Student: What is the target?

Tutor: An NAD(P)-binding domain-containing protein from Exiguobacterium, possibly just one domain of it.

Student: And the site? I have these sequences.

Target: MRLLERLLEDGHDVRLLSRREVEPRDRLMVIIGDATDADAIAETVKSADVVMSALGTDKQDVLSRFTPLIISTMQAAGITRILTVGTAGILQAHDSDHYRFETRESKRSMTTAAEDHARAYELLDASPLDYTIVCPTQLIEDASVGNIVITADVLGTQNSGPISRDDVAELVIQAWENNSYRRHRVGITTES

Starting binder: EEEEEEYLALLRPLLDAMLAANANEDGEDDFEEALDEFFERTRGNPKFRKRIVLIFNVQESSR

Folding the sequences together gives this model.
Amino acid sequence: MRLLERLLEDGHDVRLLSRREVEPRDRLMVIIGDATDADAIAETVKSADVVMSALGTDKQDVLSRFTPLIISTMQAAGITRILTVGTAGILQAHDSDHYRFETRESKRSMTTAAEDHARAYELLDASPLDYTIVCPTQLIEDASVGNIVITADVLGTQNSGPISRDDVAELVIQAWENNSYRRHRVGITTES
Amino acid sequence: EEEEEEYLALLRPLLDAMLAANANEDGEDDFEEALDEFFERTRGNPKFRKRIVLIFNVQESSR
Repeated sequence: MRLLERLLEDGHDVRLLSRREVEPRDRLMVIIGDATDADAIAETVKSADVVMSALGTDKQDVLSRFTPLIISTMQAAGITRILTVGTAGILQAHDSDHYRFETRESKRSMTTAAEDHARAYELLDASPLDYTIVCPTQLIEDASVGNIVITADVLGTQNSGPISRDDVAELVIQAWENNSYRRHRVGITTES
Repeated sequence: EEEEEEYLALLRPLLDAMLAANANEDGEDDFEEALDEFFERTRGNPKFRKRIVLIFNVQESSR
């Protein structure tokens, strides 16, 4: 009885890496730190069923610096499942082995953000982790308009539109619950 | 089965708020509200004791 009570009381349901203080809550462990701080990452990822990251890029290299740290930390802790949110630009182009951001399929004029996401993907794919990178088109707060198209590794339509954050969150949840899209990028967008 | 569906339904707003906070809008207050709802609704149920690491919006310096 006492051992079981200790195990239940010592559990943290959420471990959060945050740059600023978050109000204390039961079952929450907050680690204050930067995404490129190896000690903060190691403290954050001590014991988990899953790692979920929606870290953006600084349009330079924050993902490229973060990704090796999270990979090595997860491997050391024996944790294999990670779901991240990337960008549609790092999906495979329809007619080549290139990234979408390298082709006419992408309308962006600056590529430094997509390049950081691409390096992070390459690092994850070279690792043994069971990663899933959810790759949305432009995120919006409002509900998605049109049909939602979800496709492994590519963007499943050439008439893409914006996608709600809610629909992206749902895909992350479903990929975790169903253990699907392991070791894949997954495009999510709307089609009108 | 119903408990798993409830857990996932509670997790979705938390992830949505996480994505909003990453965009540097007023999503951080929404994230703390989603945390409160998540922990209140999952309190005391051992089937909801999944251990999740969340990482987002942890860097200050664009400037």

Tutor: This 63-residue minibinder slots a strand between two target strands, around Arg15 and Met52. Its first helix lies along the target's Arg165 to Glu177, and its second near the target's Arg20 to Leu28. Every structure and effect on binding here is a computed prediction, not a measurement. Each trial mutates the reference, the best binder so far.

Student: Does valine 58 to proline make a stronger binder?

Tutor: No, it is predicted to bind about as well. In the binder's loop, Val58 rests against the target's Leu17, Ser18 and Ala35, whereas proline only grazes target Arg19. That packing seems dispensable, but the reference keeps valine.

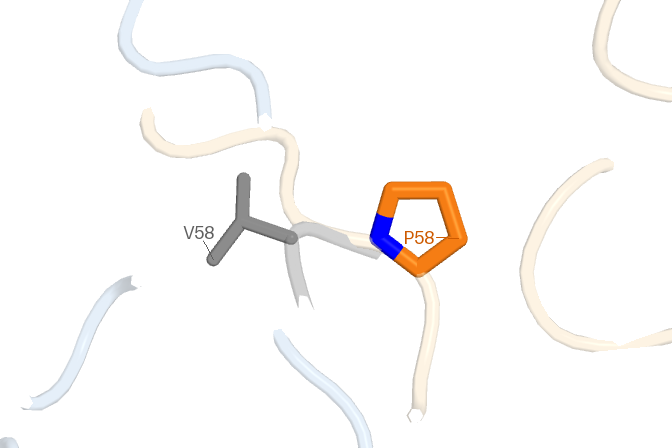
Valine 58 to proline, with no target residue near enough to draw; close-ups show old side chains gray, new ones orange and target residues blue. Only one of the repeated predictions is pictured each time, with dashes for its possible hydrogen bonds; some don't hold up in repeat predictions, and the text doesn't count them.

Student: What is the impact of glutamate 40 to valine, threonine 42 to glutamate and glutamine 59 to valine?

Tutor: Predicted binding strength decreases, and the variant cannot be placed reliably. In the reference, Glu40 has no lasting contact, Thr42 hydrogen-bonds to target Arg27, and Gln59 touches target Val62. Any of the mutations could be responsible.

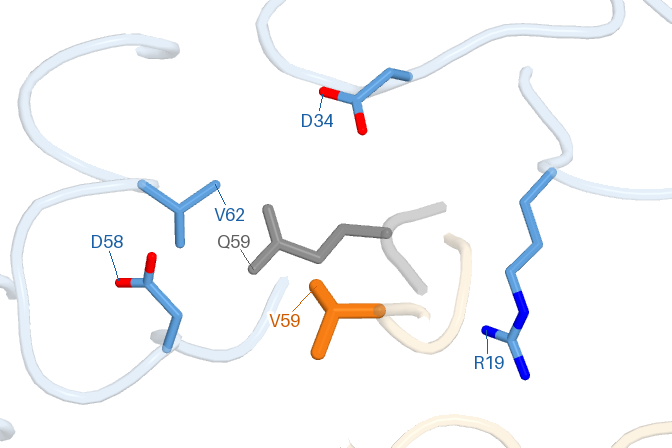
Glutamine 59 to valine, overlaid on the reference pose near target Arg19, Asp34, Asp58 and Val62.

Student: Would phenylalanine 39 to tyrosine, arginine 43 to valine and phenylalanine 48 to isoleucine hurt binding?

Tutor: Yes, predicted binding suffers, with no trustworthy pose. Binder Phe39 lies against target Val14, Arg25, Arg27 and Leu28, while the other two hardly reach the target. An added hydroxyl might fit poorly there, but it isn't tested alone.

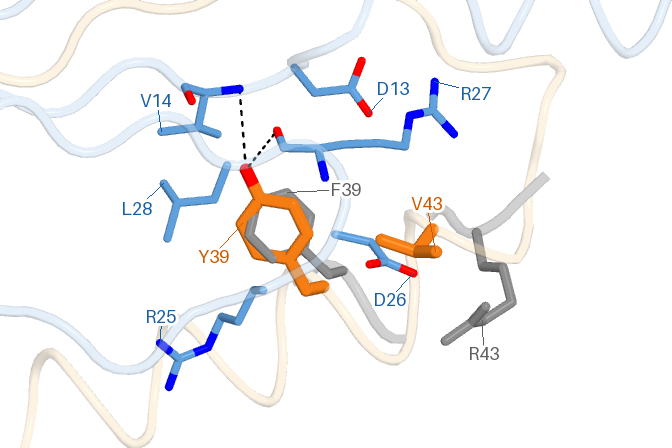
Phenylalanine 39 to tyrosine and arginine 43 to valine, near target Val14, Arg25, Arg27 and Leu28.

Student: Which way does binding move with leucine 11 to tyrosine, valine 53 to serine and glutamate 60 to glutamine?

Tutor: Downward in the prediction, and the pose is uncertain. Binder Leu11 meets target Ile173 and Trp176, and binder Val53 meets target Thr44, Val45 and Val51; Glu60 is peripheral. A bulky ring or a polar serine could disturb these largely hydrophobic patches.

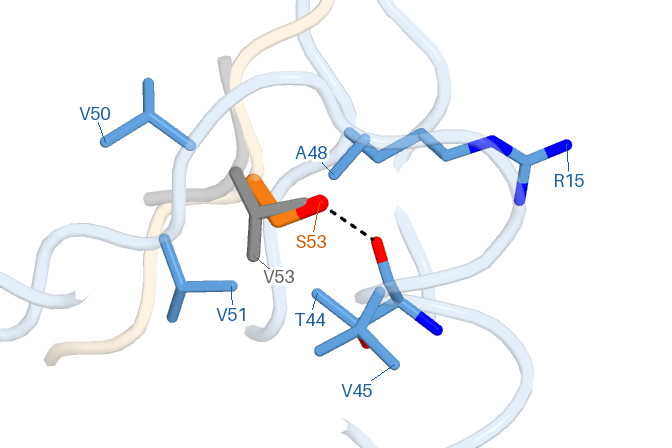
Valine 53 to serine, near target Thr44, Val45 and Val51.

Student: Is the variant with leucine 19 to histidine, arginine 51 to lysine and valine 58 to phenylalanine stronger?

Tutor: No, it is predicted to be weaker, without a dependable pose. The reference nestles Leu19 among target Val85, Arg165, Val168 and Ala169, where polar histidine may sit badly. But its Arg51 salt bridge to target Asp49 and its Val58 packing are also at stake.

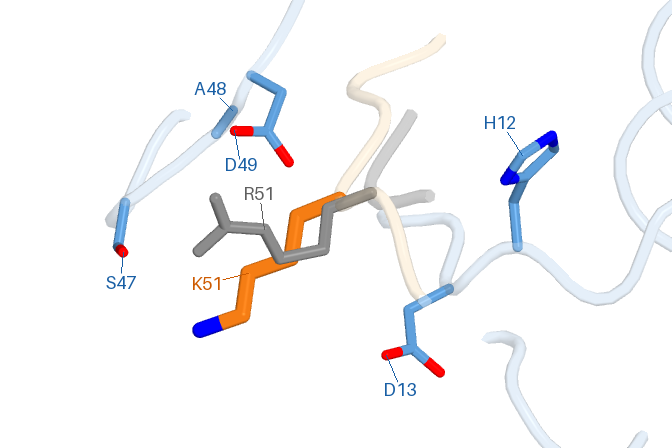
Arginine 51 to lysine, near target Ser47 and Asp49.

Student: What does methionine 18 to aspartate do to binding strength?

Tutor: It decreases in the model, which finds no convincing placement. Binder Met18 only brushes target Ala54, so contacts explain little. Aspartate may destabilize the first helix or bring charge into a sheltered spot.

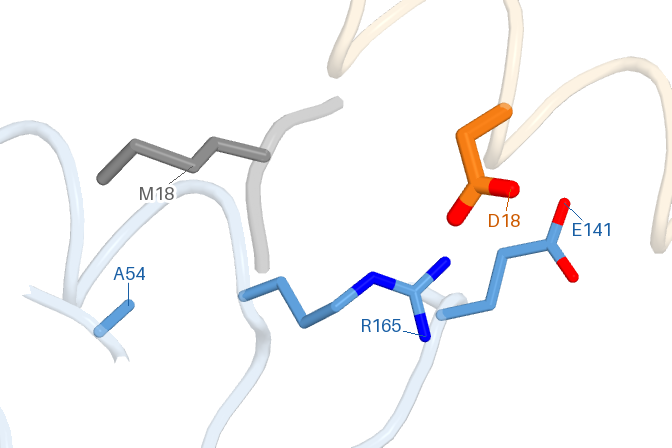
Methionine 18 to aspartate, overlaid on the reference pose near target Ala54, Glu141 and Arg165.

Student: Before I order glutamine 59 to phenylalanine, does it hurt binding?

Tutor: No, it is predicted to help, and it becomes the reference. This binder loop position gives up its contact with target Val62, and the ring only skims target Arg19. Binder Arg51 gains backbone pairing with target Val50, but the contacts don't clearly explain the improvement.

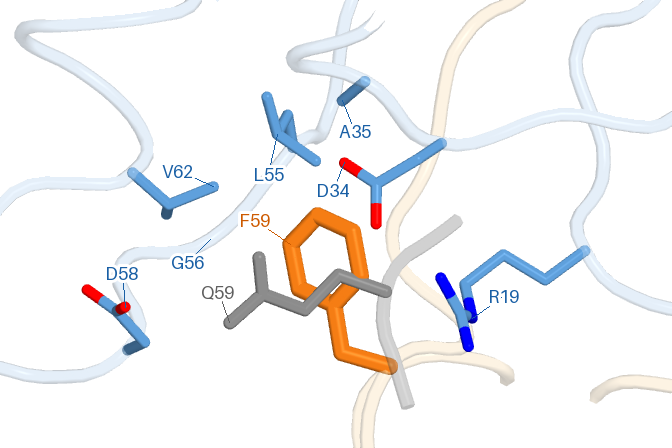
Glutamine 59 to phenylalanine, near target Arg19, Leu55, Gly56 and Val62.

Student: In which direction do alanine 23 to glutamate and phenylalanine 39 to leucine take binding?

Tutor: Sharply upward, as predicted, so both are carried forward. Ala23 has no persistent contact, but Glu23 reaches from the first helix to form a salt bridge with target Arg165. Leu39 lies along target Arg25 and Arg27, leaving target Val14 to binder Phe38 and Ile52. Either the charge pairing or the repacking could drive the gain.

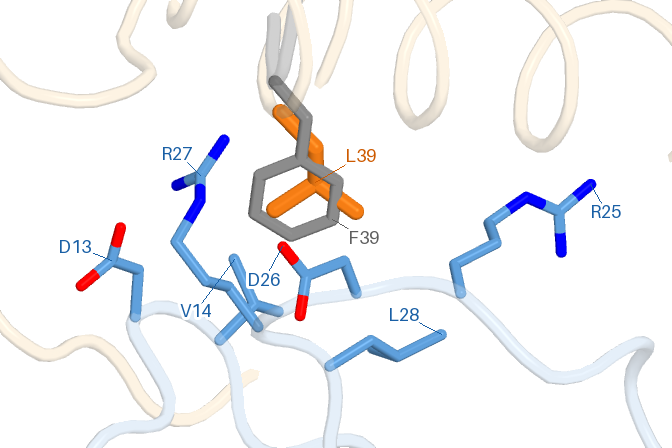
Phenylalanine 39 to leucine, near target Val14, Arg25, Arg27 and Leu28.

Student: Do valine 53 to alanine and leucine 54 to isoleucine give a stronger binder?

Tutor: No, a far weaker one is predicted, with its position unresolved. Both sit mid-strand, Val53 against target Thr44, Val45 and Val51, and Leu54 against target Val14 and Met52. Alanine could leave a cavity and isoleucine branches differently; this trial can't separate them.

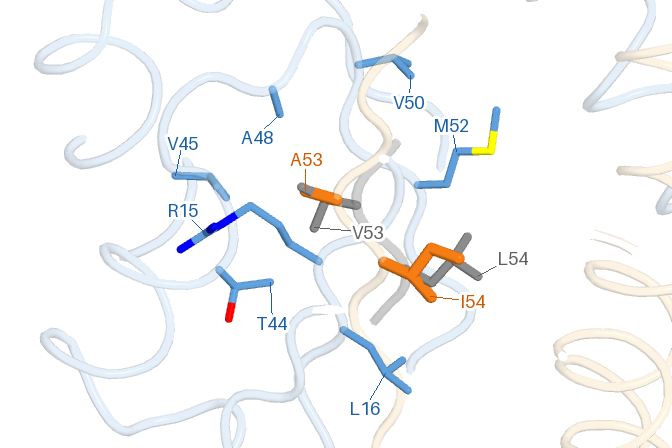
Valine 53 to alanine and leucine 54 to isoleucine, near target Thr44, Val45 and Met52.

Student: What is the impact of arginine 43 to lysine?

Tutor: Predicted binding is essentially unaffected, so arginine stays. Binder Arg43 pairs with target Asp26 but also sits near the positive target Arg27. Lysine hardly engages either, so losing attraction and repulsion together may even out.

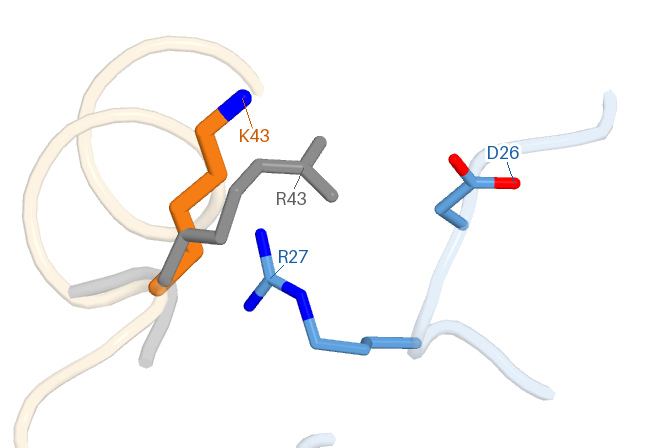
Arginine 43 to lysine, near target Asp26 and Arg27.

Student: Would leucine 15 to methionine hurt?

Tutor: Yes, predicted binding suffers badly. Leu15, in the first helix, fits among target Met52, Ala169, Val172 and Ile173. Methionine loses Ile173, as does binder Arg12. The pocket seems to prefer leucine's branched shape to an equally greasy but flexible chain.

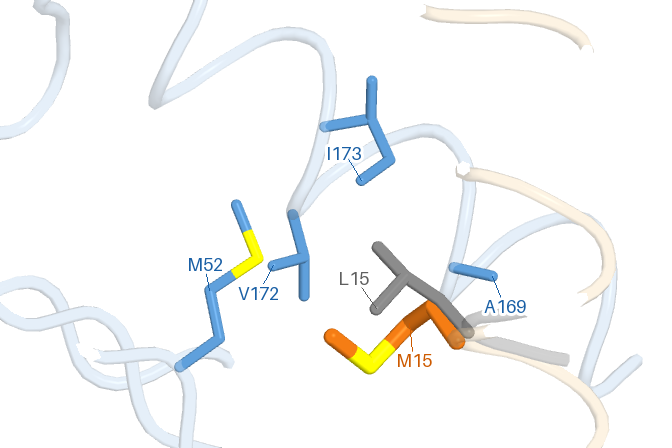
Leucine 15 to methionine, near target Met52, Ala169, Val172 and Ile173.

Student: Which way does binding go with glutamate 4 to arginine, glutamate 28 to methionine and arginine 51 to lysine?

Tutor: Upward in the model, making this the reference. Arg4 replaces repulsion from target Glu177 with a salt bridge. Met28 leans on target Arg20, which Glu28 scarcely touches. Lys51 loses the salt bridge to target Asp49 but keeps its backbone bonds. The charge reversal is a plausible cause, though no mutation is isolated.

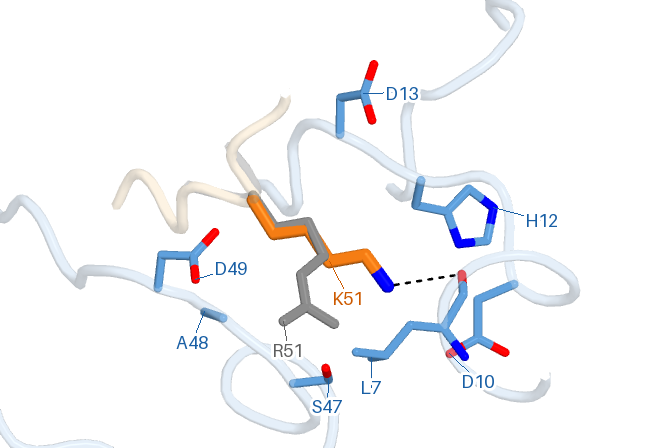
Arginine 51 to lysine, near target Asp13, Ser47 and Asp49.

Student: Is the variant with leucine 8 to arginine and leucine 54 to isoleucine stronger?

Tutor: No, it is predicted to be much weaker. Arg8 keeps leucine's contacts with target Ile173 and Glu177 and adds a salt bridge to the latter. Ile54 keeps its backbone pairing but trades target Val14 and Met52 for Leu16. An extra salt bridge is evidently no guarantee.

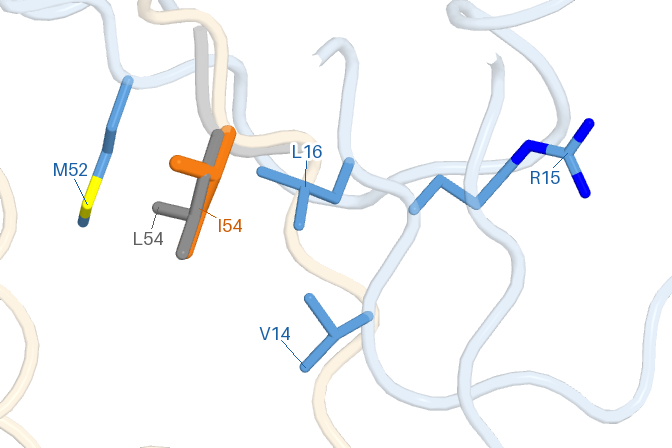
Leucine 54 to isoleucine, near target Val14, Leu16 and Met52.

Student: What does leucine 54 to isoleucine do alone?

Tutor: Predicted binding strength falls steeply. Ile54 touches target Val14 and Leu16 but again misses Met52, while binder Val58 slips off target Leu17 and Ser18. Branching next to the backbone probably misdirects the side chain. This mutation could account for both earlier losses that include it.

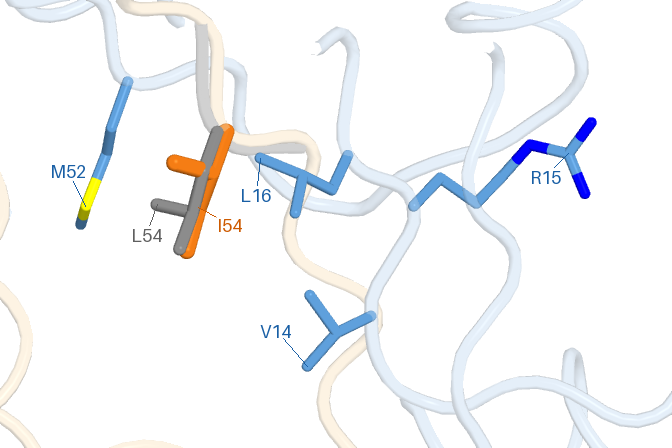
Leucine 54 to isoleucine alone, near target Val14, Arg15, Leu16 and Met52.

Student: Does valine 58 to proline hurt the current reference?

Tutor: No, it is predicted to be about neutral, and valine stays. Proline loses valine's packing and, lacking an amide hydrogen, the backbone pairing with target Ala35. Binder Asn57 gains contacts with target Leu55 and Gly56, so the loop may compensate.

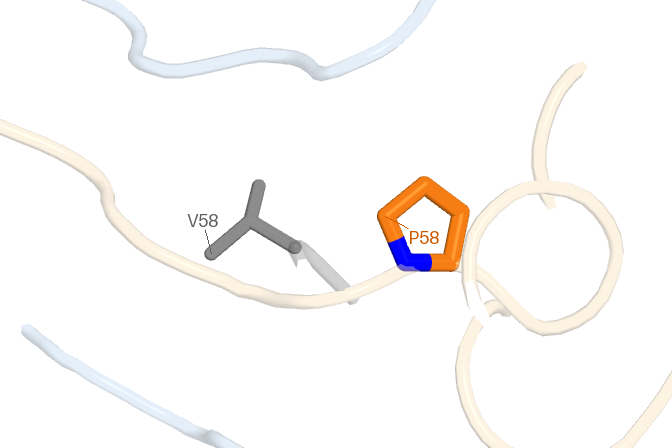
Valine 58 to proline, with the old binder overlaid on the new pose and no target residue near enough to draw.

Student: Which way do leucine 11 to methionine and leucine 54 to valine move binding?

Tutor: Far downward in the prediction, with no credible pose. Val54 branches early like isoleucine and is shorter, so it may also miss target Met52. Met11 could additionally loosen leucine's fit against target Ile173 and Trp176.

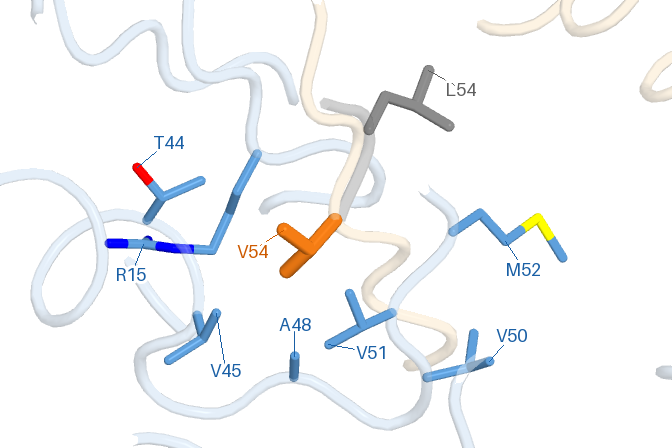
Leucine 54 to valine, near target Arg15, Val50 and Met52.

Student: Which design is best overall?

Tutor: The one carrying Arg4, Glu23, Met28, Leu39, Lys51 and Phe59. It is predicted to bind far better than the start, with a confidently modelled interface in which Phe59 settles against target Leu55 to Asp58 and Val62.

Final binder: EEEREEYLALLRPLLDAMLAANENEDGMDDFEEALDEFLERTRGNPKFRKKIVLIFNVFESSR

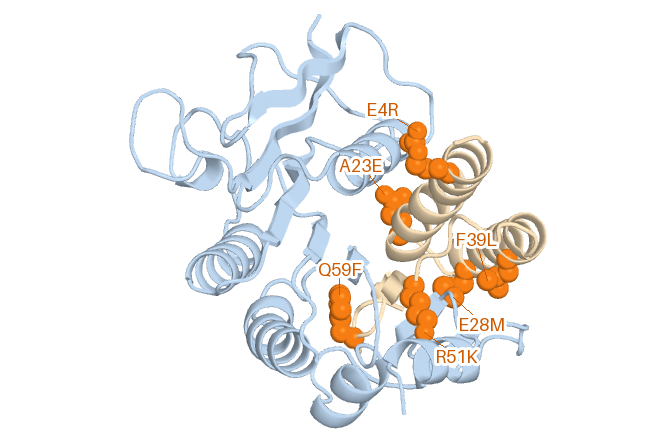
The final complex, target pale blue and binder pale orange, with side chains that differ from the start as orange spheres.

Student: So what does this target want?

Tutor: The predictions favor a backbone-paired strand at binder positions 51 to 55 and a hydrophobic first helix face. Leu54 and Leu15, both touching target Met52, have the clearest support. Leu11, Leu19 and Val53 also look worth keeping, though they change only in combinations.

Around that core, the favored designs offer complementary charges: Arg4 for target Glu177, Glu23 for target Arg165, and second-helix acids for target Arg20 and Arg25. They also carry Met28 and Leu39 along target arginines, and a phenylalanine at 59. Binder position 43 tolerates lysine, and 58 tolerates proline.

Avoid aspartate at 18, methionine at 15, and isoleucine or probably valine at 54. In this modelled core, side-chain shape matters even among hydrophobic residues.